Student: The target is a histidine phosphatase family protein from Alteromonadaceae: MLKTLLTLLLLSLTQPLWAAEYNLYLLRHAEKQDDGSKDPSLTDDGRQQGLRLARLLQHGDIQRIYSTDYRRTRETVAALSELTGIDVQVYDPSDLNTFARALQQRGENAVIVGHSNTTPQLIGILGGEAKAMSESDYGDLYQLQIHQSNVITVHLSL

The starting design is a 65-residue minibinder: QRRTIDIKLDGLKVKVTINDKEYEFEAKSDEKALDLIKAILSAKLKEELKLLLELIPDDVKVYIR

Predicted complex (target, then binder):
């Protein structure tokens, strides 16, 4: 009796805590205009890439949408934000370790749009595997499927 | 060891690589190709798809209806 109760208690303490199975979706911004602007908008093709992202993820139980503070990144997720009703939150790409910790502490399904240099770095910090992004590679989406300390990387090339 | 799934959409062909093993699916439409991709992204299909793909010979095409 007492031995059985102690065993059940110890097993309950070793049960996985209610760990959120959550997904992080990471991408660089869609195709931007090459118009000499310091903060260019998307091309028409870039807007279509954003619409495709929205169609792909609108039923993915997204809870947060994060963007750096540029037109090209904000516009990449604009259709998704509109379809889901989730406001875009700005993050600082200069301190990716702090941002990654915040993402992991929330444990929420989130979309994070960034840049060709910072997005692969953030994926690596989160425990995923990212390929090097060339300046011409648009449409790649990374999904990190996170369960406790385990991370599976899904790399989608469209 | 390797914890990656690679998905490439080429027209109506969806190529899925799991642990260095490649599977090819040919969808009847763009919407069906996206439906497969969404299923993989939801993780619901990951364990079931992995089991089913172990049973399919490497050179067999699977059509998504």
């Amino acid at each position: 009796m007492l031995k059985t109760l102690l065993t059940l208690l110890l097993l309950s303490l070793t049960q996985p805590l209610w760990a959120a199975e959550y997904n992080l979706y990471l991408l660089r911004h869609a195709e931007k205009q090459d118009d000499g602007s310091k903060d260019p908008s998307l091309t028409d093709d870039g807007r279509q890439q954003g619409l495709r992202l929205a169609r792909l993820l609108q039923h993915g139980d997204i809870q947060r949408i994060y963007s750096t503070d540029y037109r090209r990144t904000r516009e990449t997720v604009a259709a998704l934000s509109e379809l889901t009703g989730i406001d875009v939150q700005v993050y600082d790409p200069s301190d990716l370790n702090t941002f990654a910790r915040a993402l992991q502490q929330r444990g929420e399904n989130a979309v994070i749009v960034g840049h060709s240099n910072t997005t692969p770095q953030l994926i690596g910090i989160l425990g995923g595997e990212a390929k090097a992004m060339s300046e011409s590679d648009y449409g790649d989406l990374y999904q990190l499927q996170i369960h406790q300390s385990n991370v599976i990387t899904v790399h989608l090339s469209l | 060891q390797r914890r990656t799934i690679d998905i490439k959409l080429d027209g109506l062909k969806v190529k899925v690589t799991i642990n260095d093993k490649e599977y090819e699916f040919e969808a009847k439409s763009d919407e069906k190709a996206l439906d497969l991709i969404k299923a993989i992204l939801s993780a619901k299909l990951k364990e079931e798809l992995k089991l089913l793909l172990e049973l399919i010979p490497d050179d067999v095409k699977v059509y998504i209806r």

Where do they meet?

Tutor: The binder's first strand pairs with a target strand through backbone hydrogen bonds to target Thr153, His155 and Ser157. Its first helix rests against target Leu56, Gln143 and Leu156. All structures here come from modelling, and the effects on binding are computed from them, not measured. Target residues are labelled as such; all others are the binder's.

Student: In that helix, Ile37 touches target Leu156 and Ile40 grazes target Gln145. What do p.Ile37Thr and p.Ile40Ala do?

Tutor: The mutant scores far below the start, which remains the working design. No reliable binding arrangement emerges. Both mutations remove hydrophobic bulk, which may support the interface or the binder's fold.

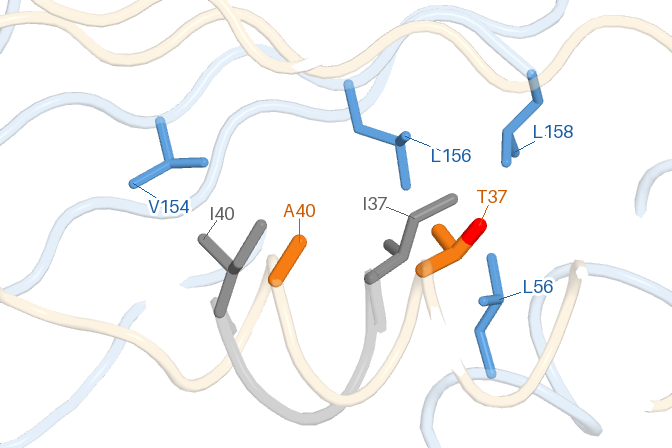
p.Ile37Thr and p.Ile40Ala, with old side chains gray and new ones orange, near target Leu56, Val154 and Leu156 in blue. In every panel, a dashed line is a polar contact in that particular model; some don't hold up in repeat predictions, and the text doesn't count them.

Student: Arg3 lies against target Ile152 and shares a backbone hydrogen bond with target Thr153. What about p.Arg3Asn?

Tutor: Predicted binding is about the same, so Arg3 stays. The binder shifts, keeping the backbone bond and losing the side-chain contact, while Leu41 reaches target Val154. The arginine side chain seems dispensable.

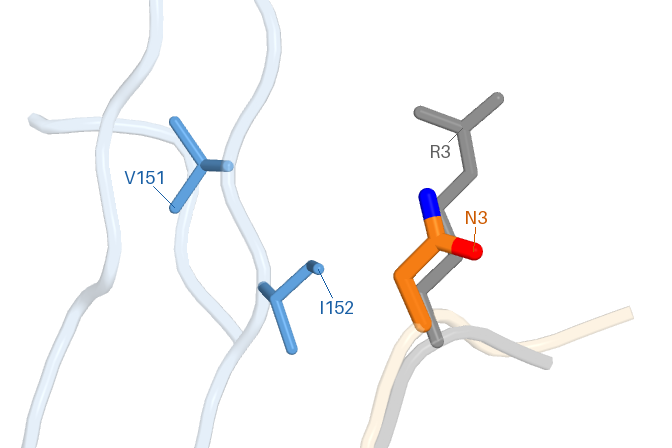
p.Arg3Asn near target Val151 and Ile152, with the old binder overlaid on the new pose.

Student: And p.Ile37Tyr, at the contact with target Leu156?

Tutor: It is predicted to bind far worse, and the binder cannot be placed with confidence. Together with the threonine mutant, this suggests a site suited to a medium-sized aliphatic side chain.

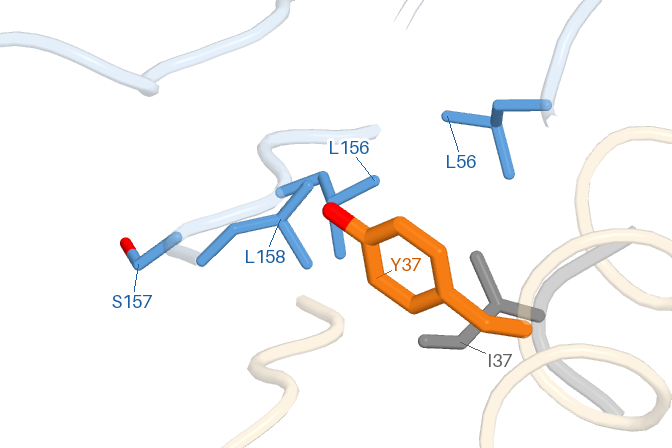
p.Ile37Tyr overlaid on the earlier pose, near target Leu56, Leu156 and Leu158.

Student: Suppose p.Arg3Gln, beside target Ile152, comes with p.Lys8Tyr, where lysine brushes target Ser157?

Tutor: That mutant scores below the working design. Gln3 keeps arginine's contacts and Tyr8 settles against target Ser157, so the contacts don't explain the drop.

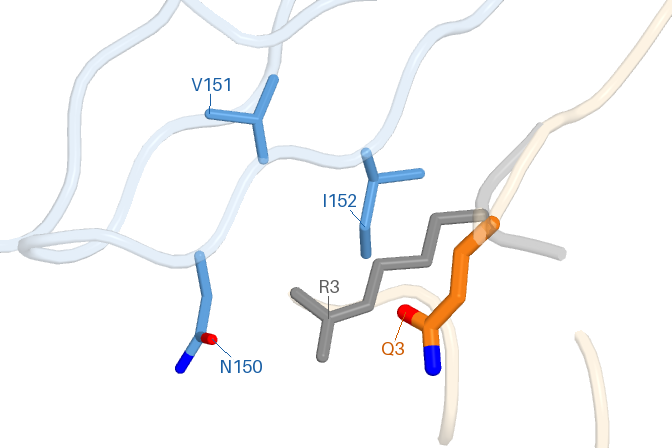
p.Arg3Gln beside target Asn150, Val151 and Ile152.

Student: Thr4, in the first strand, touches target Glu129. How does p.Thr4Tyr fare?

Tutor: It scores about level and is not kept. Tyr4 retains that contact, reaches target Thr153 and His155, and hydrogen-bonds to the histidine. Extra contacts evidently need not improve predicted binding.

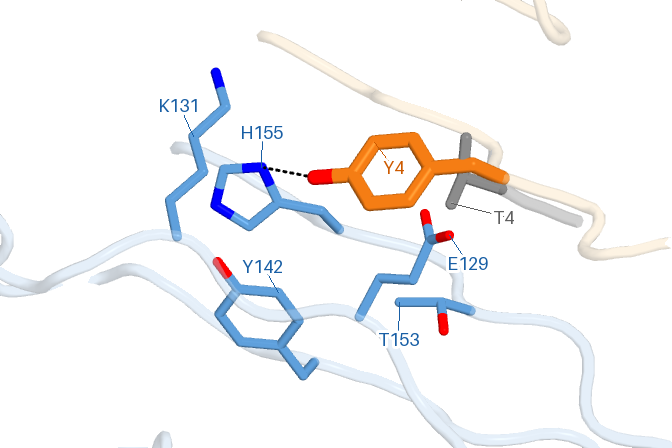
p.Thr4Tyr among target Glu129, Thr153 and His155.

Student: Asp6 in the strand grazes target His155, and Lys38 in the helix meets target Leu56. What of p.Asp6Glu with p.Lys38Ile?

Tutor: The pair is predicted to bind better and becomes the working design. Glu6 lightly touches target Lys131 and His155, Ile38 stays on target Leu56, and Thr4 loses its packing against target Glu129. Isoleucine may suit the leucine better, and glutamate generally suits strands better than aspartate, but neither mutation is tested alone.

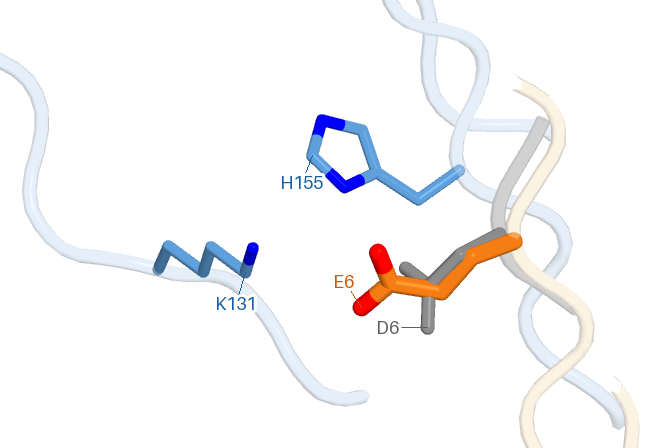
p.Asp6Glu near target Lys131 and His155, with the old binder overlaid on the new pose.

Student: Ile5 sits in the paired strand against target Val154, while Leu55, in the second helix, has no steady target contact. What follows from p.Ile5Thr and p.Leu55His?

Tutor: Predicted binding is weaker. The binder shifts, although Thr5 keeps the backbone bonds and packing. A hydroxyl may be unwelcome beside the valine, or His55 may disturb the binder's fold.

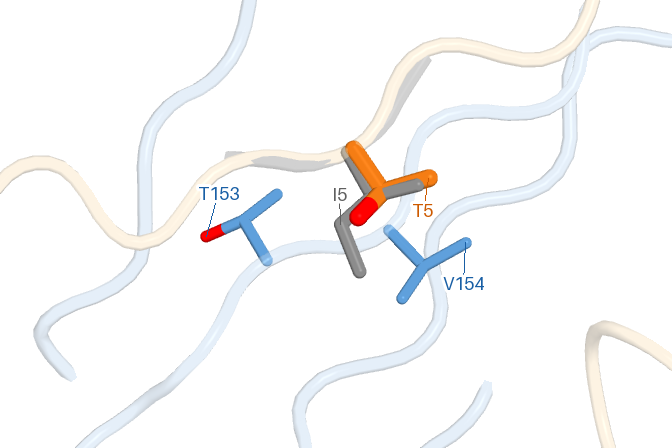
p.Ile5Thr beside target Thr153 and Val154.

Student: What about p.Ile38Gln, at target Leu56, with p.Lys46Leu, at a second-helix position lacking a steady partner?

Tutor: The score hardly moves, and neither is kept. Gln38 hydrogen-bonds to target Arg55, and Leu46 grazes target Ile152. Glu31 gains a salt bridge to target Arg55, and Leu34 meets target Arg52 and Leu56. These gains may offset the lost isoleucine packing.

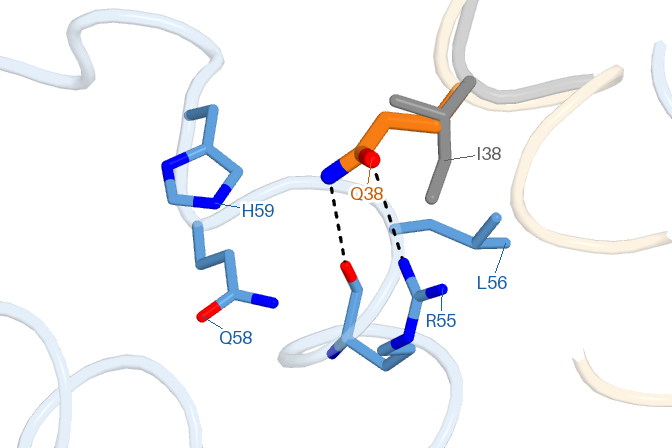
p.Ile38Gln near target Arg55 and Leu56.

Student: Asp35 in the first helix forms a salt bridge with target Arg55; Glu48 in the second has no lasting target contact. And p.Asp35Asn with p.Glu48His?

Tutor: This mutant is predicted to bind worse. Neither new residue holds a target contact, the binder shifts, and Ala43 loses its backbone hydrogen bond to target Gln145. Removing the charge facing the arginine is a plausible cause, though not an isolated one.

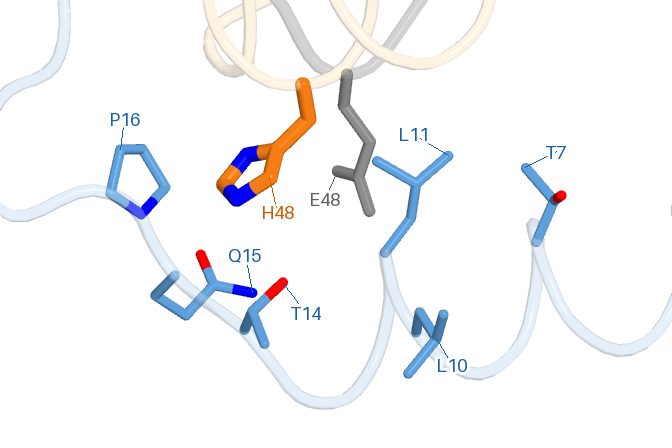
p.Glu48His with target Leu10, Leu11 and Thr14.

Student: Leu45, in the loop between the helices, just reaches target Trp18. What does p.Leu45Ser do?

Tutor: It scores above the working design and is carried forward. Ser45 lightly touches target Trp18, Ala19 and Gln145. The first helix gains packing against target Arg52, Arg55 and Leu56, while Arg3 leaves target Ile152. A small polar loop residue may let the helix settle more closely.

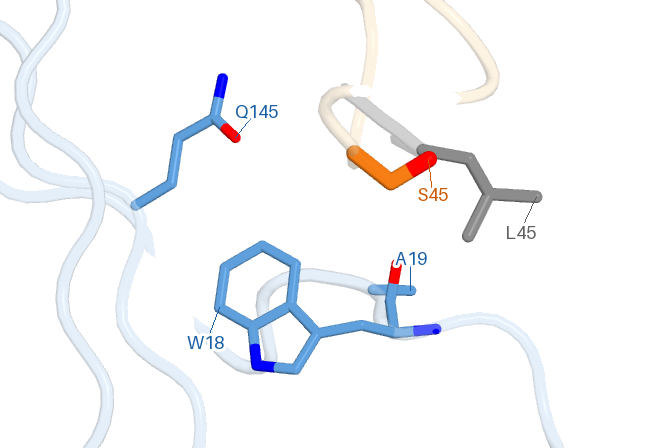
p.Leu45Ser near target Trp18, Ala19 and Gln145.

Student: Now Arg3 bonds through its backbone to target Thr153, and Ile5 touches target Ile152 and Val154. How about p.Arg3Asn with p.Ile5Val?

Tutor: The prediction is essentially unchanged, so the working design stays. The backbone bonds persist, and Val5 keeps target Val154 while losing target Ile152. Valine is hydrophobic and branched at the beta carbon like isoleucine, which probably suffices.

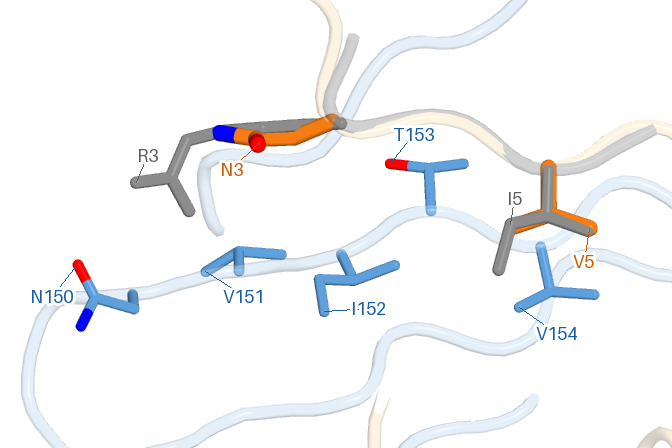
p.Ile5Val and p.Arg3Asn along target Ile152, Thr153 and Val154.

Student: Glu6 now hydrogen-bonds to target His155. Leu9 pairs with target Ser157 and leans on target Leu158. What happens with p.Glu6Asn and p.Leu9Tyr?

Tutor: The mutant is predicted to bind more weakly. Tyr9 preserves leucine's contacts and Asp30 gains a salt bridge to target Arg52, but Asn6 only grazes target His155. Asparagine may be too short to keep that hydrogen bond, though tyrosine could contribute to the drop.

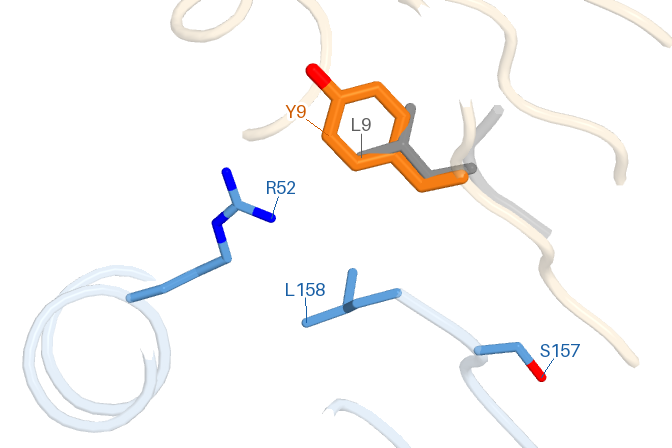
p.Leu9Tyr near target Arg52, Ser157 and Leu158.

Student: Glu31, in the first helix, holds target Arg55 by a salt bridge and a backbone hydrogen bond. What about p.Glu31Met?

Tutor: It scores far below the working design. Met31 merely rests against the arginine, Asp35 also loses its salt bridge there, and Lys46 leaves target Ile152. This single mutation suggests that negative charge near target Arg55 matters.

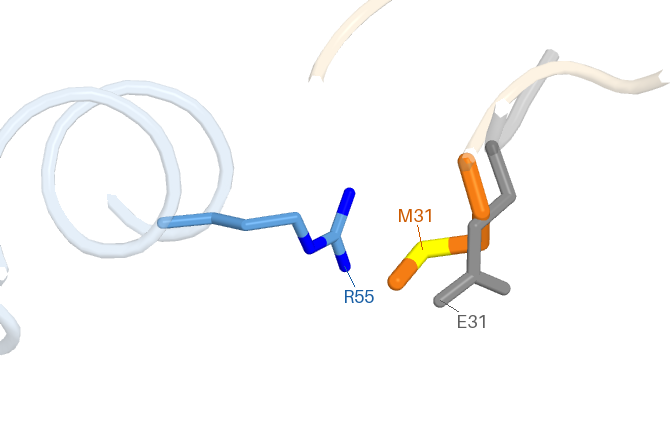
p.Glu31Met beside target Arg55.

Student: Ile5 and Ile7 pair with the target strand and together cover target Ile152, Val154 and Leu156. What do p.Ile5Arg and p.Ile7Thr give?

Tutor: Far worse predicted binding. The binder sits differently, with Arg5 making no steady contact and Thr7 just brushing target Arg52. Both lose their backbone pairing, which presumably depends on hydrophobic side chains covering this patch.

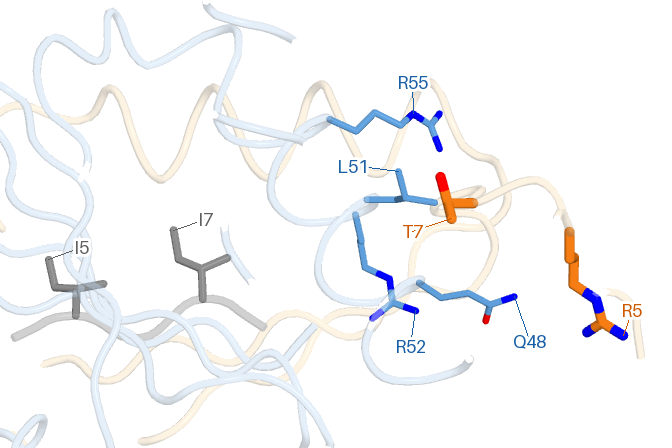
p.Ile7Thr and p.Ile5Arg with target Arg52 and Arg55, the old binder overlaid on the new pose.

Student: And p.Arg3Ser with p.Glu6Gly, where the old residues bond to target Thr153 and His155 respectively?

Tutor: That pair scores far below the working design. Ser3 keeps the backbone bond and touches target Ile152, but Gly6 scarcely reaches target His155, and Thr4 loses its hydrogen bond to target Glu129. Since position 3 tolerates asparagine, glycine is the likelier cause: it removes a bonding side chain and may loosen the strand.

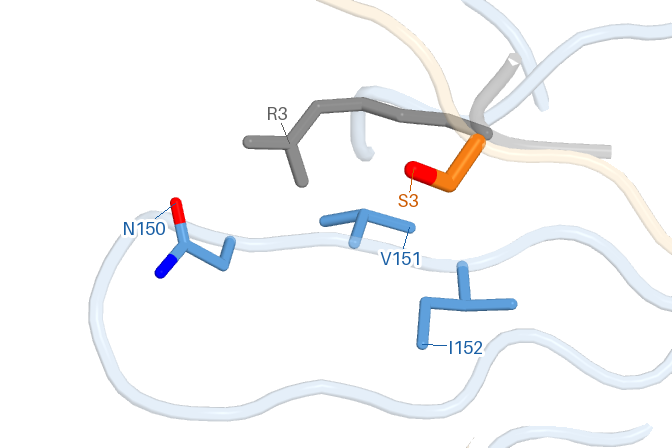
p.Arg3Ser near target Asn150, Val151 and Ile152.

Student: Leu9 contacts target Ser157 and Leu158, and Lys44 in the loop bonds backbone to backbone with target Ala20. What of p.Leu9Gly and p.Lys44Tyr?

Tutor: The mutant is predicted to bind far more weakly, with no dependable placement on the target. Glycine may fray the strand's end, or tyrosine may crowd the loop; their effects cannot be separated.

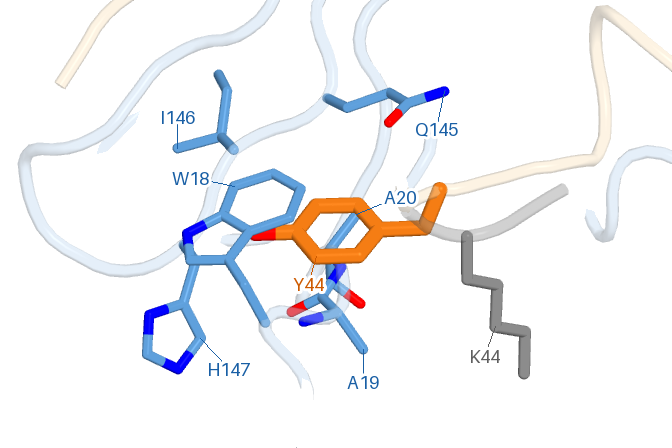
p.Lys44Tyr overlaid on the earlier pose, near target Trp18, Ala20 and Gln145.

Student: Gln1 has no steady partner, and Leu34 in the first helix lies against target Arg52 and Arg55. How do p.Gln1Ser and p.Leu34Asp fare?

Tutor: This mutant is predicted to bind more tightly and becomes the working design. Ser1 hydrogen-bonds to target Glu129, while Asp34 forms salt bridges with both arginines and touches target Leu56. Target Arg55 gives up its backbone hydrogen bond with Glu31, its salt bridge with Asp35 and its packing with Ile38. Matching the arginines' charge probably helps, but Ser1 may share the credit.

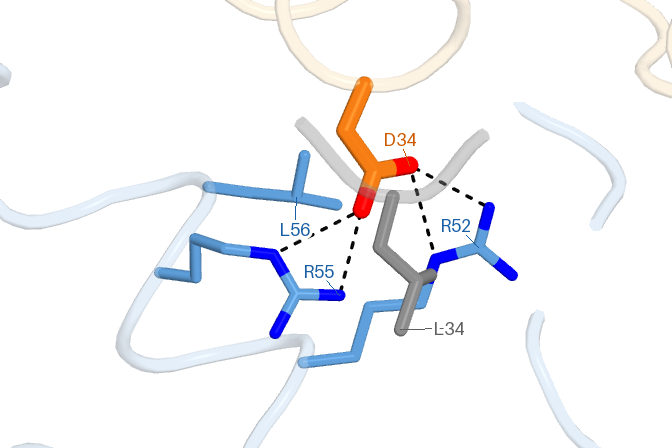
p.Leu34Asp among target Arg52, Arg55 and Leu56.

Student: What about p.Ile5Leu, where isoleucine touches target Ile152 and Val154?

Tutor: It scores far below the working design. Leu5 keeps the backbone bonds and target Val154 but loses target Ile152. Thr4 and Glu6 also lose their hydrogen bonds to target Glu129 and His155. Valine gives up target Ile152 without apparent cost, so leucine's different branching may be what unsettles the strand.

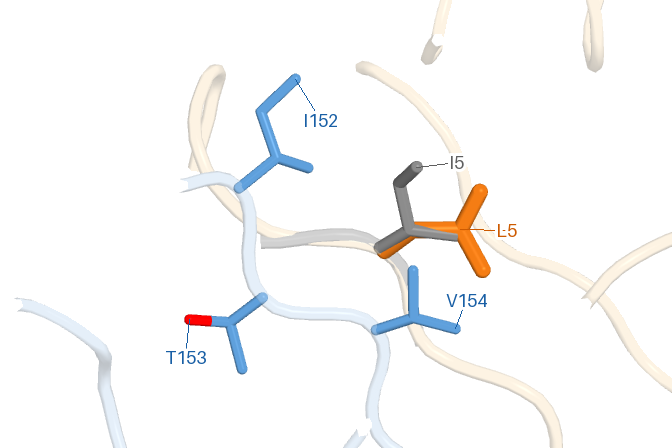
p.Ile5Leu beside target Ile152, Thr153 and Val154.

Student: Which design comes out best overall?

Tutor: The one carrying p.Gln1Ser, p.Asp6Glu, p.Leu34Asp, p.Lys38Ile and p.Leu45Ser. It scores far above the start and has a confidently predicted interface. Its sequence is: SRRTIEIKLDGLKVKVTINDKEYEFEAKSDEKADDLIIAILSAKSKEELKLLLELIPDDVKVYIR

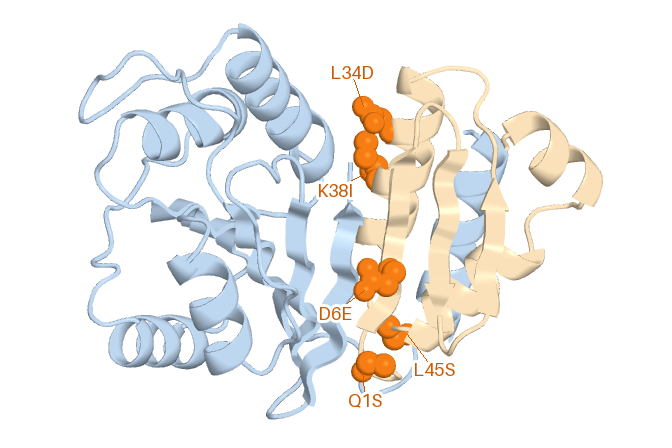
The final complex, with the target pale blue, the binder pale orange and side chains that differ from the start as orange spheres.

Student: So what does this target want from a binder?

Tutor: The predictions favor a strand paired with target Thr153, His155 and Ser157, with hydrophobic residues at binder positions 5, 7 and 9 covering target Ile152, Val154, Leu156 and Leu158. Position 5 does best with isoleucine or valine, and glutamate at position 6 can reach target His155. Position 3 seems more forgiving.

On the helix, they favor Ile37 against target Leu56 and Leu156, with Ile38 alongside, though glutamine appears tolerated at 38. Acidic residues at 31 and 34 suit the patch formed by target Arg52 and Arg55, and serine is preferred to leucine at loop position 45.

They argue against leucine at 5, tyrosine at 37 and losing the acid at 31. With less certainty, because those mutations come in pairs, they also disfavor glycine in the strand and polar residues at 5, 7 or 37.